# A nanobody against 5-hydroxyisourate hydrolase

The nanobody covered a patch of 5-hydroxyisourate hydrolase from Hyphomicrobiales made up of strands, their neighbouring loops and a short helical stretch. This surface offered acidic side chains, a lysine and small nonpolar spots.

Target sequence: MAGLSTHVLDTSNGLPAPGLKIELWSGDGKNLLNEAVTNQDGRTDVPLLSADDASDGFYEIKFFAGDYLTGRGEEDAFYDVISIRFRFDTGRPHHHIPLLLSPFGYSTYRGS

Starting nanobody: EVQLVESGGGLVQAGGSLRLSCVASGITIRNRTLAWYRQPPGNERDWVATILRKQTAYADSVKGRFTVSRDNAKNTLYLQMNSLEPEDTATYYCWDLSSRIWGQGTLVTVSS

Predicted structure:
Amino acid sequence: MAGLSTHVLDTSNGLPAPGLKIELWSGDGKNLLNEAVTNQDGRTDVPLLSADDASDGFYEIKFFAGDYLTGRGEEDAFYDVISIRFRFDTGRPHHHIPLLLSPFGYSTYRGS
Amino acid sequence: EVQLVESGGGLVQAGGSLRLSCVASGITIRNRTLAWYRQPPGNERDWVATILRKQTAYADSVKGRFTVSRDNAKNTLYLQMNSLEPEDTATYYCWDLSSRIWGQGTLVTVSS
């Protein structure tokens, strides 16, 4: 499915991060547009934002990394919520914004 | 104080079914993100299923066999487990994402 997708990789073990909660918000932070949880592949079963619902402008993805890390056994997770604000351009066929997560670091980028 | 109390575990033959219950107190489970995890003997805790406001997600190993649901009137989360296999043998835990509280666990043993 087209639109906005993500992929969460747990770089501490080199595997996908299952069971990680994600929220998608409007760019002004006022409207919760969608919520999901990563599946066993570290992806969502449906796009975070469908192509039909997308508009030009800013969105914010919130990754609930602290809950994920705590859920897998970390008692004092360093991260809580990782927020990524980005511009969506409906002229592109797709936006893919993955998270590479470890206990004390993360990376994100615009993929393909 | 927040408490989650799992029950319904036991010994079952392969191919059989069980329904686990997680009774919550100190929180109202309506619209909360809750999950089931399991810990096989001698192994780490594995994610099983998550229930959100409007959706559910499952680990690949249990898709089609397990169903998570909630009864808001009873403040209870359920895990219906069908077509059980010996590999499903584990202690099953209920998890509340917001409070980061686990239940005590309920043991499921699947004999061949």

All structures and binding effects here were predicted from computer models of the interface, not measured. Residues are numbered sequentially along each chain, without an antibody numbering scheme. Every substitution was made in the binder, and each variant was built on and compared with the best design so far.

## The strands around target K21 and E35

Variant 1 combined T33D, L52H and L97F. All three original residues touched target K21: T33 in CDR1 hydrogen-bonded to it, L52 in CDR2 also lay against E35, A36 and V37, and L97 in CDR3 also reached D67. The model suggested that these substitutions left affinity far lower than before. No reliable binding arrangement emerged, and no single change could be blamed.

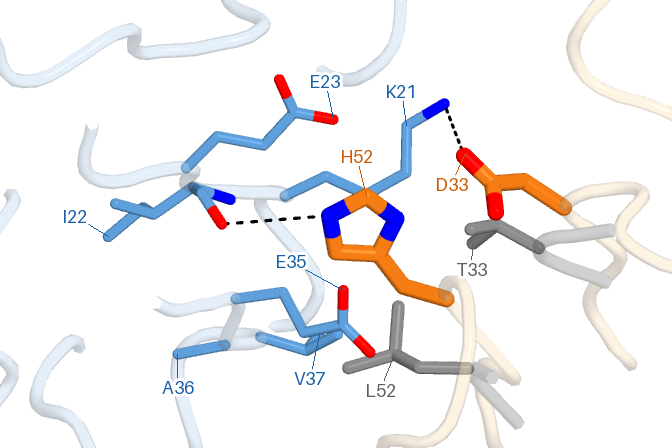
L52H and T33D near target K21, E35 and V37, with old side chains in gray, new ones in orange and target residues in blue. Each close-up shows one of several predicted models, with close polar atoms joined by dashes; only those that persist from model to model count as bonds in the text.

Variant 2 changed CDR2 through L52Y, R53M and Q55E. Beside L52, R53 formed a salt bridge with target E35, and Q55 hydrogen-bonded to that glutamate's backbone. With these installed, the nanobody was predicted to be a far inferior binder. Its position on the target was uncertain. Removing a positive charge and adding a negative one near E35 may have contributed.

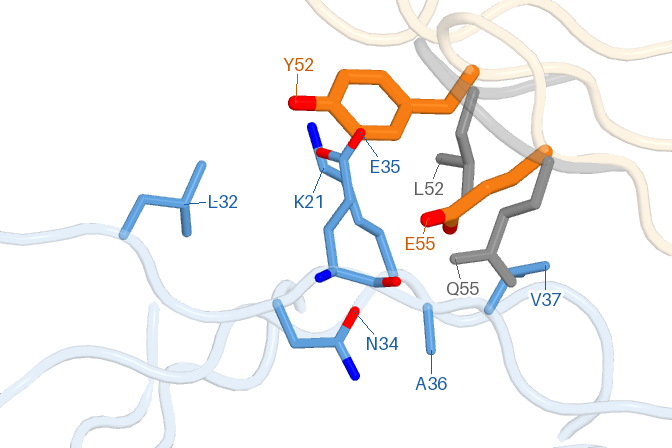
L52Y and Q55E, overlaid on the earlier design's pose, near target K21, E35 and V37.

## The acidic residues and the helix

Variant 3 carried R53K, L97T and R100I. R53 paired with target E35, and L97 touched K21 and D67. R100 in CDR3 lay along target G66, D67 and T70, forming salt bridges with D67 and D80. Probably, the changes left the nanobody binding less tightly. K53 and T97 only grazed their partners, I100 found no lasting contact, and L52 left target K21. Weakened charge pairing was a plausible cause.

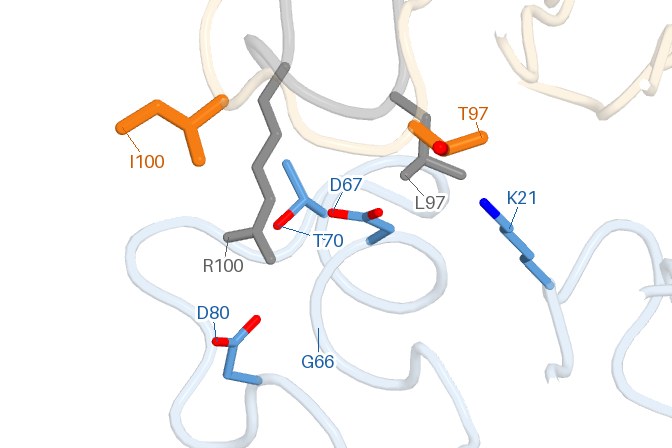
R100I and L97T near target K21, D67, T70 and D80.

Variant 4 introduced T33I, T50W and A59Y. T33 bonded to target K21, while in CDR2, T50 rested on target V37 and A59 brushed Q40. The predicted interaction lost much of its strength against the best design so far. The model could not place the nanobody convincingly, perhaps because the larger side chains crowded the interface.

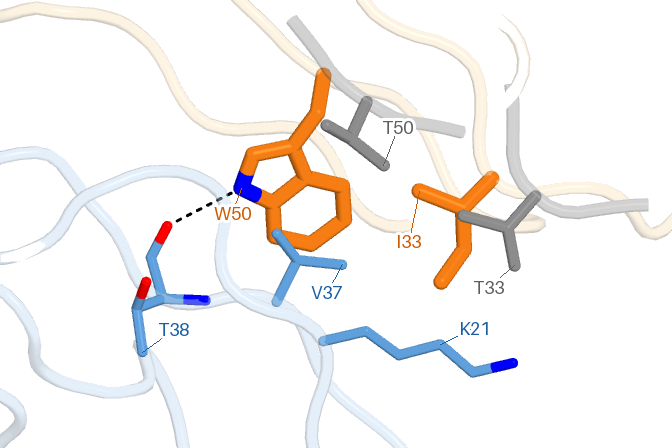
T33I and T50W near target K21, V37 and T38.

Variant 5 brought together T33W, R53H and W95S. T33 and R53 engaged target K21 and E35, and W95 in CDR3 covered the helix at target T70 and G71. Adding these substitutions was expected to make binding much weaker. No dependable complex formed in the model. Both a salt bridge and a broad aromatic surface had been removed, and either could have mattered.

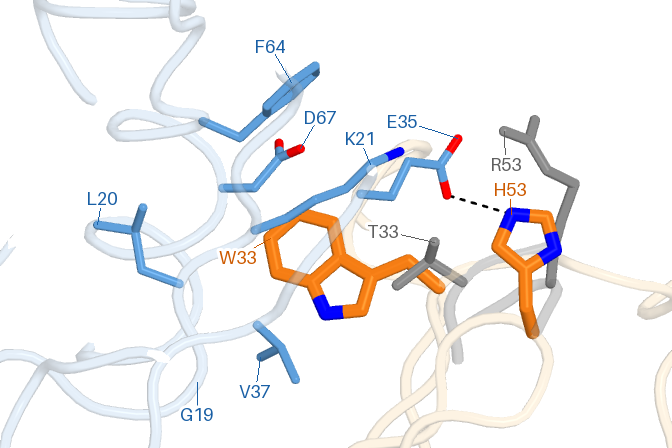
T33W and R53H near target K21, E35 and V37.

## Between target K21 and D67

Variant 6 made one substitution, L97M, at the leucine lying against target K21 and D67. Its predicted affinity held about steady, and it was not adopted. M97 kept both contacts, as might be expected of a similarly sized nonpolar chain. Framework W47 gained contact with target Q40, but T33 lost K21 and L52 lost V37.

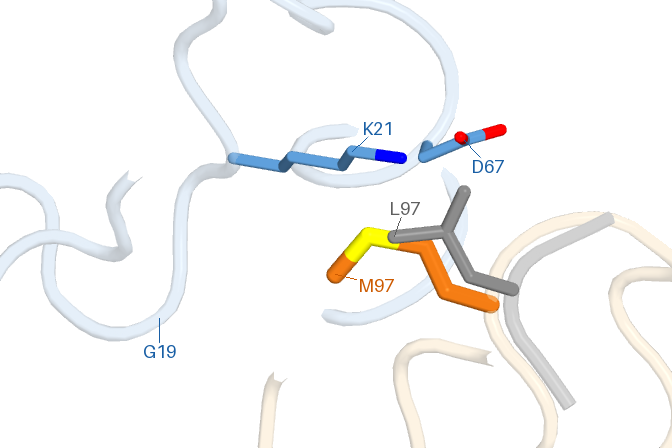
L97M near target G19, K21 and D67.

Variant 7 combined T33P, R53F and L97I, replacing two neighbours of target K21 and the partner of E35. The model suggested that this left affinity far lower, with no trustworthy placement. Proline and phenylalanine could not supply the original side chains' hydrogen bond and positive charge, which may have been part of the cause.

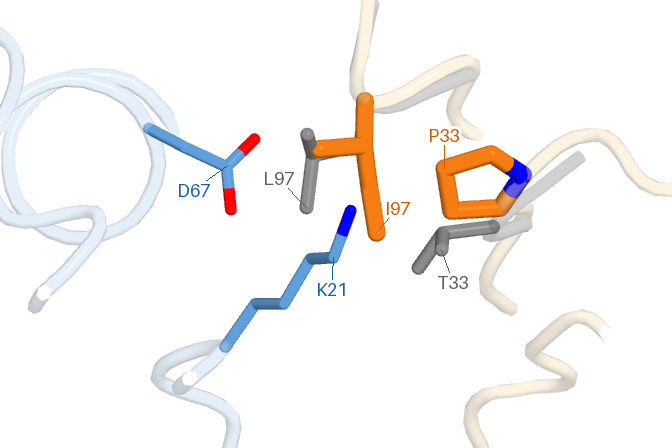
L97I and T33P near target K21 and D67.

## Target V37 and its surroundings

Variant 8 tested A57V in CDR2, where alanine only just reached target V37. With valine installed, the nanobody was predicted to be a superior binder, and it became the best design so far. V57 settled against target V37 and N39, so its extra methyl groups probably filled space that alanine had left open. The gain came even though R53 lost its salt bridge to target E35.

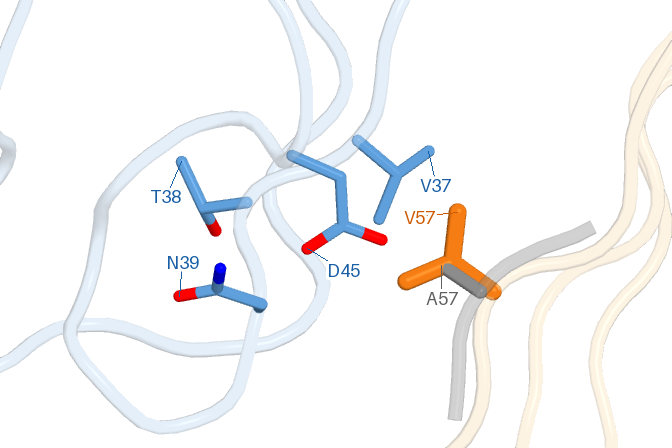
A57V near target V37, T38 and N39.

Variant 9 added T56K, L97Q and S98G. Neither T56 in CDR2 nor S98 in CDR3 had a stable contact, while L97 touched target K21 and D67. The variant was expected to bind less tightly. Q97 hydrogen-bonded to both residues, and K56 and G98 found no partner. The nanobody shifted, loosening contacts at target K21, T70 and G71. The new hydrogen bonds apparently did not repay the lost packing.

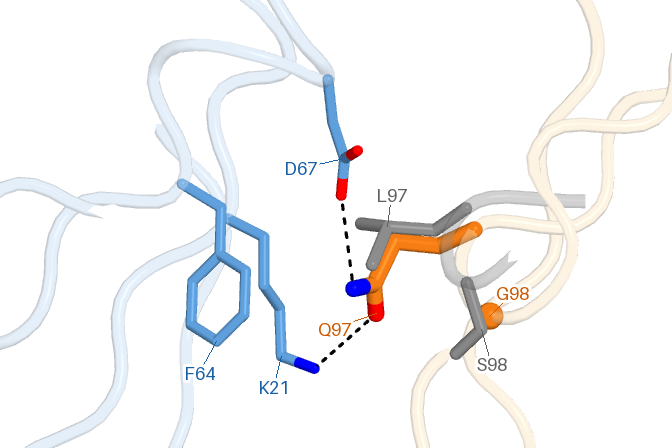
L97Q and S98G near target K21, F64 and D67.

Variant 10 carried T50Y, L52W and V57R, all at residues that packed against target V37. The modelled interaction lost a great deal of strength, and no convincing arrangement was found. Three large side chains around one small valine may have been too many.

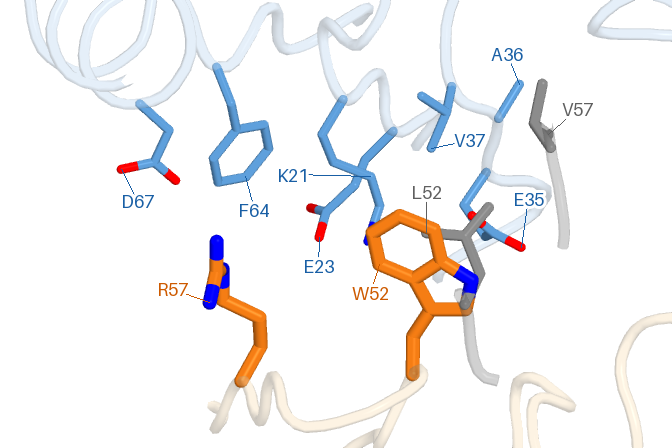
L52W and V57R near target K21, E35 and V37.

## The charged ends of the patch

Variant 11 changed only R100T. In the best design so far, this arginine lay along target G66, D67 and T70 and formed a salt bridge with D80. Adding R100T was predicted to make binding much weaker. T100 made no lasting contact, the nanobody shifted, and L52 lost target K21. Threonine, short and neutral, presumably could neither span the helix nor complement the aspartates.

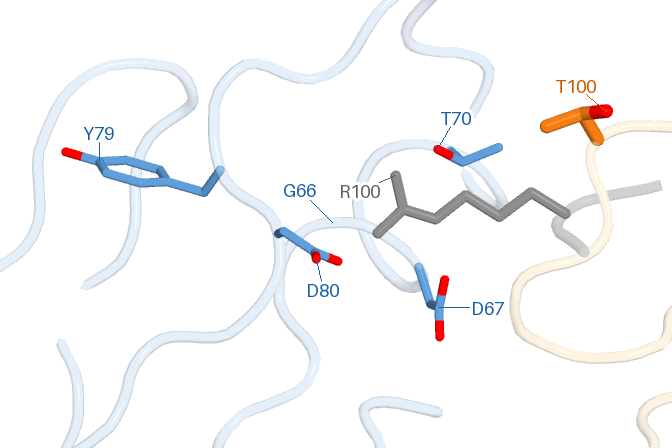
R100T near target D67, T70 and D80.

Variant 12 combined T33W, R53H and K54N. T33 bonded to target K21, R53 hydrogen-bonded to E35 through its own backbone, and K54 in CDR2 grazed E35. Predicted affinity declined steeply. W33 touched target L20, K21 and V37, H53 hydrogen-bonded to E35, and N54 had no stable partner. However, L52 lost target K21 and A36, and L97 lost K21. The tryptophan may have made its contacts at its neighbours' expense, though it was not tested alone.

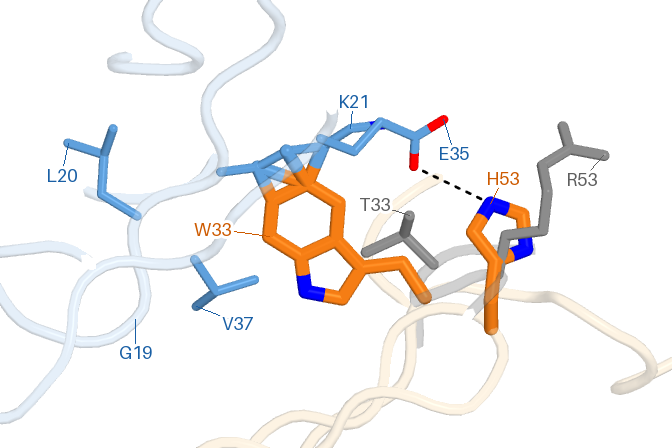
T33W and R53H near target L20, K21, E35 and V37.

Variant 13 made the single substitution L52K, at the leucine spanning target K21, E35, A36 and V37. The model suggested that this left affinity far lower, and it found no reliable placement. Although E35 offered an opposite charge, the site probably needed leucine's compact nonpolar shape, and lysine may also have been repelled by target K21.

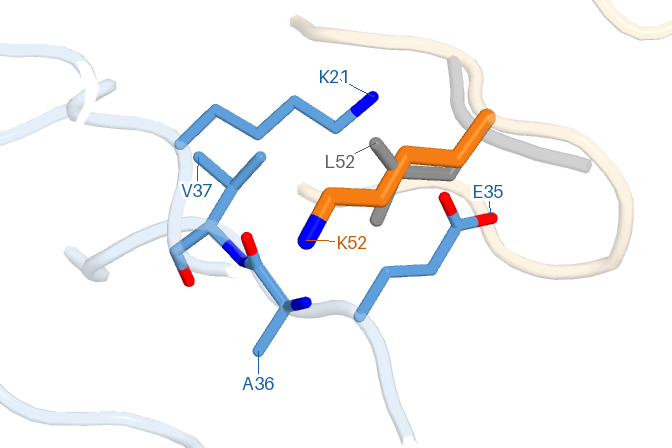
L52K, overlaid on the earlier design's pose, near target K21, E35, A36 and V37.

## The rim and face of CDR2

Variant 14 introduced N31I in CDR1, with K54E and T56K in CDR2. N31 and T56 had no stable target contact, and K54 merely brushed target E35. With these installed, the nanobody was predicted to be a superior binder, and all three were carried forward. None of the new side chains held a contact. R53 regained its salt bridge to target E35 but lost its backbone bond, Q55 reached A36, and T33 lost its hold on K21. An indirect effect on the loops was possible, but the contacts did not clearly explain the gain.

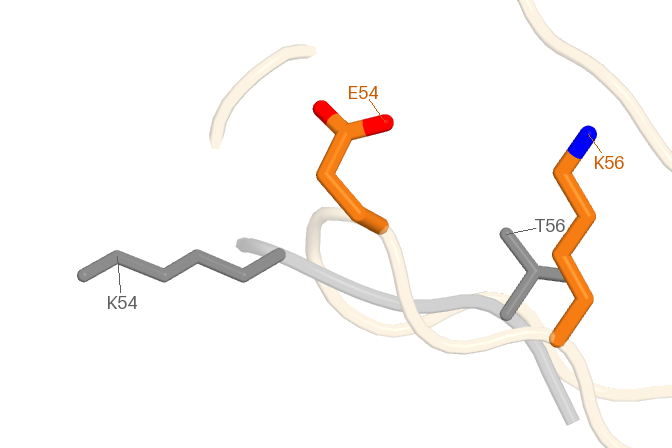
K54E and T56K, with no target residue close enough to be drawn.

Variant 15 carried R53S, V57N and R100Q. R53 paired with target E35, V57 rested on N39, and R100 paired with D67 and D80. Probably, the variant bound far less tightly. It had no dependable placement, plausibly because charge pairing had been removed at both ends of the patch.

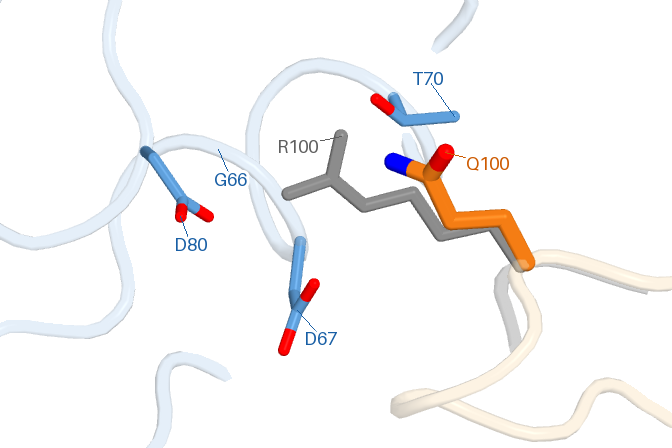
R100Q, overlaid on the earlier design's pose, near target D67, T70 and D80.

Variant 16 combined T33E, T50V and V57M. T33 now only grazed target K21 and V37, T50 lay on V37, and V57 on N39. The predicted interaction lost much of its strength. With no credible complex to inspect, the cause remained unclear.

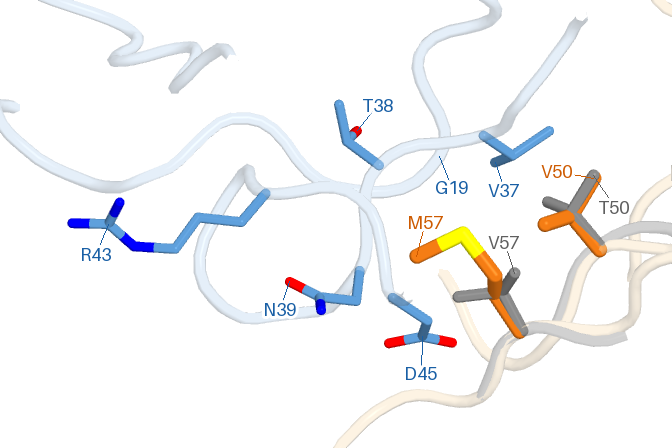
V57M and T50V, overlaid on the earlier design's pose, near target V37, T38 and N39.

## CDR3 along the helix

Variant 17 tested W95N, replacing the tryptophan over target T70 and G71. Adding it was expected to make binding weaker. N95 held no contact, and the packing of L52 on target K21, Q55 on A36 and R100 on D67 was lost too. Glycine leaves a flat spot on a helix, which a broad ring probably covered better than a small amide could.

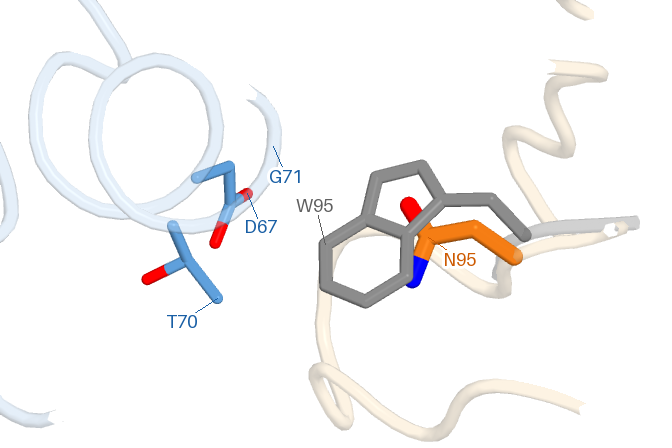
W95N near target D67, T70 and G71.

Variant 18 brought together I29V in CDR1, L97Y and S98G. I29 had no stable contact, L97 lay against target D67, and S98 just reached that aspartate. Predicted affinity improved, and all three substitutions were kept. Y97 packed against target K21 and D67 and hydrogen-bonded to the backbone of G19, while the backbone of G98 bonded to D67. V29 had no stable contact, and Q55 lost target A36. Tyrosine may have supplied both the packing seen with methionine and polar bonding like glutamine's. Credit could not be divided, although S98G had also appeared in variant 9, where affinity was predicted to fall.

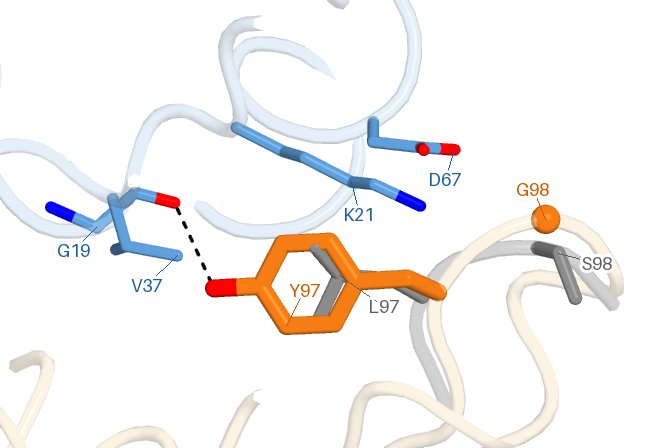
L97Y and S98G near target G19, K21 and D67.

Variant 19 made the substitution R100N, at the arginine that packed on target G66 and T70 and paired with D67 and D80. The model suggested that it left affinity far lower, with no reliable placement. Like threonine, asparagine probably lacked the necessary reach and charge.

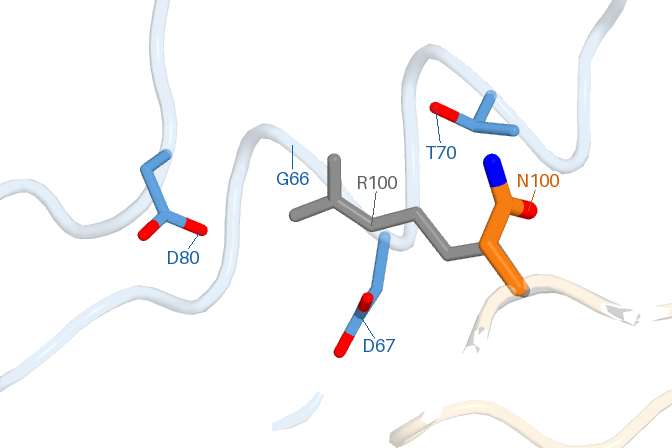
R100N, overlaid on the earlier design's pose, near target D67, T70 and D80.

## The whole interface

The best design overall was variant 18, carrying I29V, N31I, K54E, T56K, A57V, L97Y and S98G. It was predicted to bind far better than the starting nanobody, through a confidently modelled interface.

Final nanobody: EVQLVESGGGLVQAGGSLRLSCVASGITVRIRTLAWYRQPPGNERDWVATILREQKVYADSVKGRFTVSRDNAKNTLYLQMNSLEPEDTATYYCWDYGSRIWGQGTLVTVSS

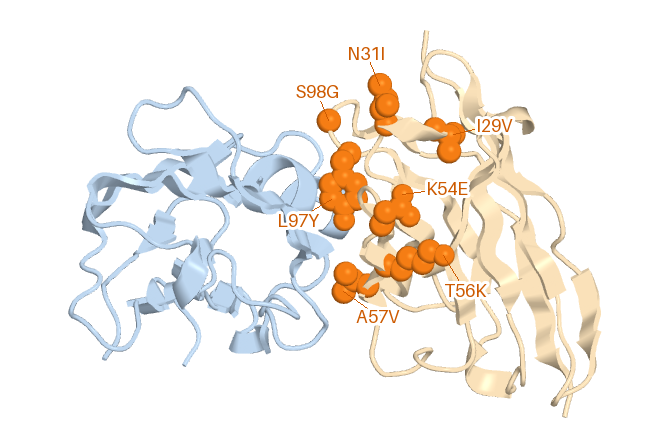
The final complex, with the target in pale blue, the binder in pale orange and side chains that differ from the start as orange spheres.

The predictions favored a long, positive side chain at binder position 100 against target D67 and D80, a compact nonpolar one at 52 across target K21 to V37, and a broad aromatic one at 95 over target T70 and G71. Valine was favored over alanine at 57, near target V37 and N39. With less certainty, because they were only changed alongside other residues, the models favored arginine at 53 for target E35 and the pairing of Y97 with G98 around target G19, K21 and D67. Binder W47, T50, Q55 and D60 supported the strand and loop side, and Y37 and W102 met target G71.

The predictions argued against short neutral residues at 100, lysine at 52, small polar residues at 95, and several bulky replacements at once around target K21 and V37. They favored keeping the charged anchors and adding contacts that left the existing packing in place.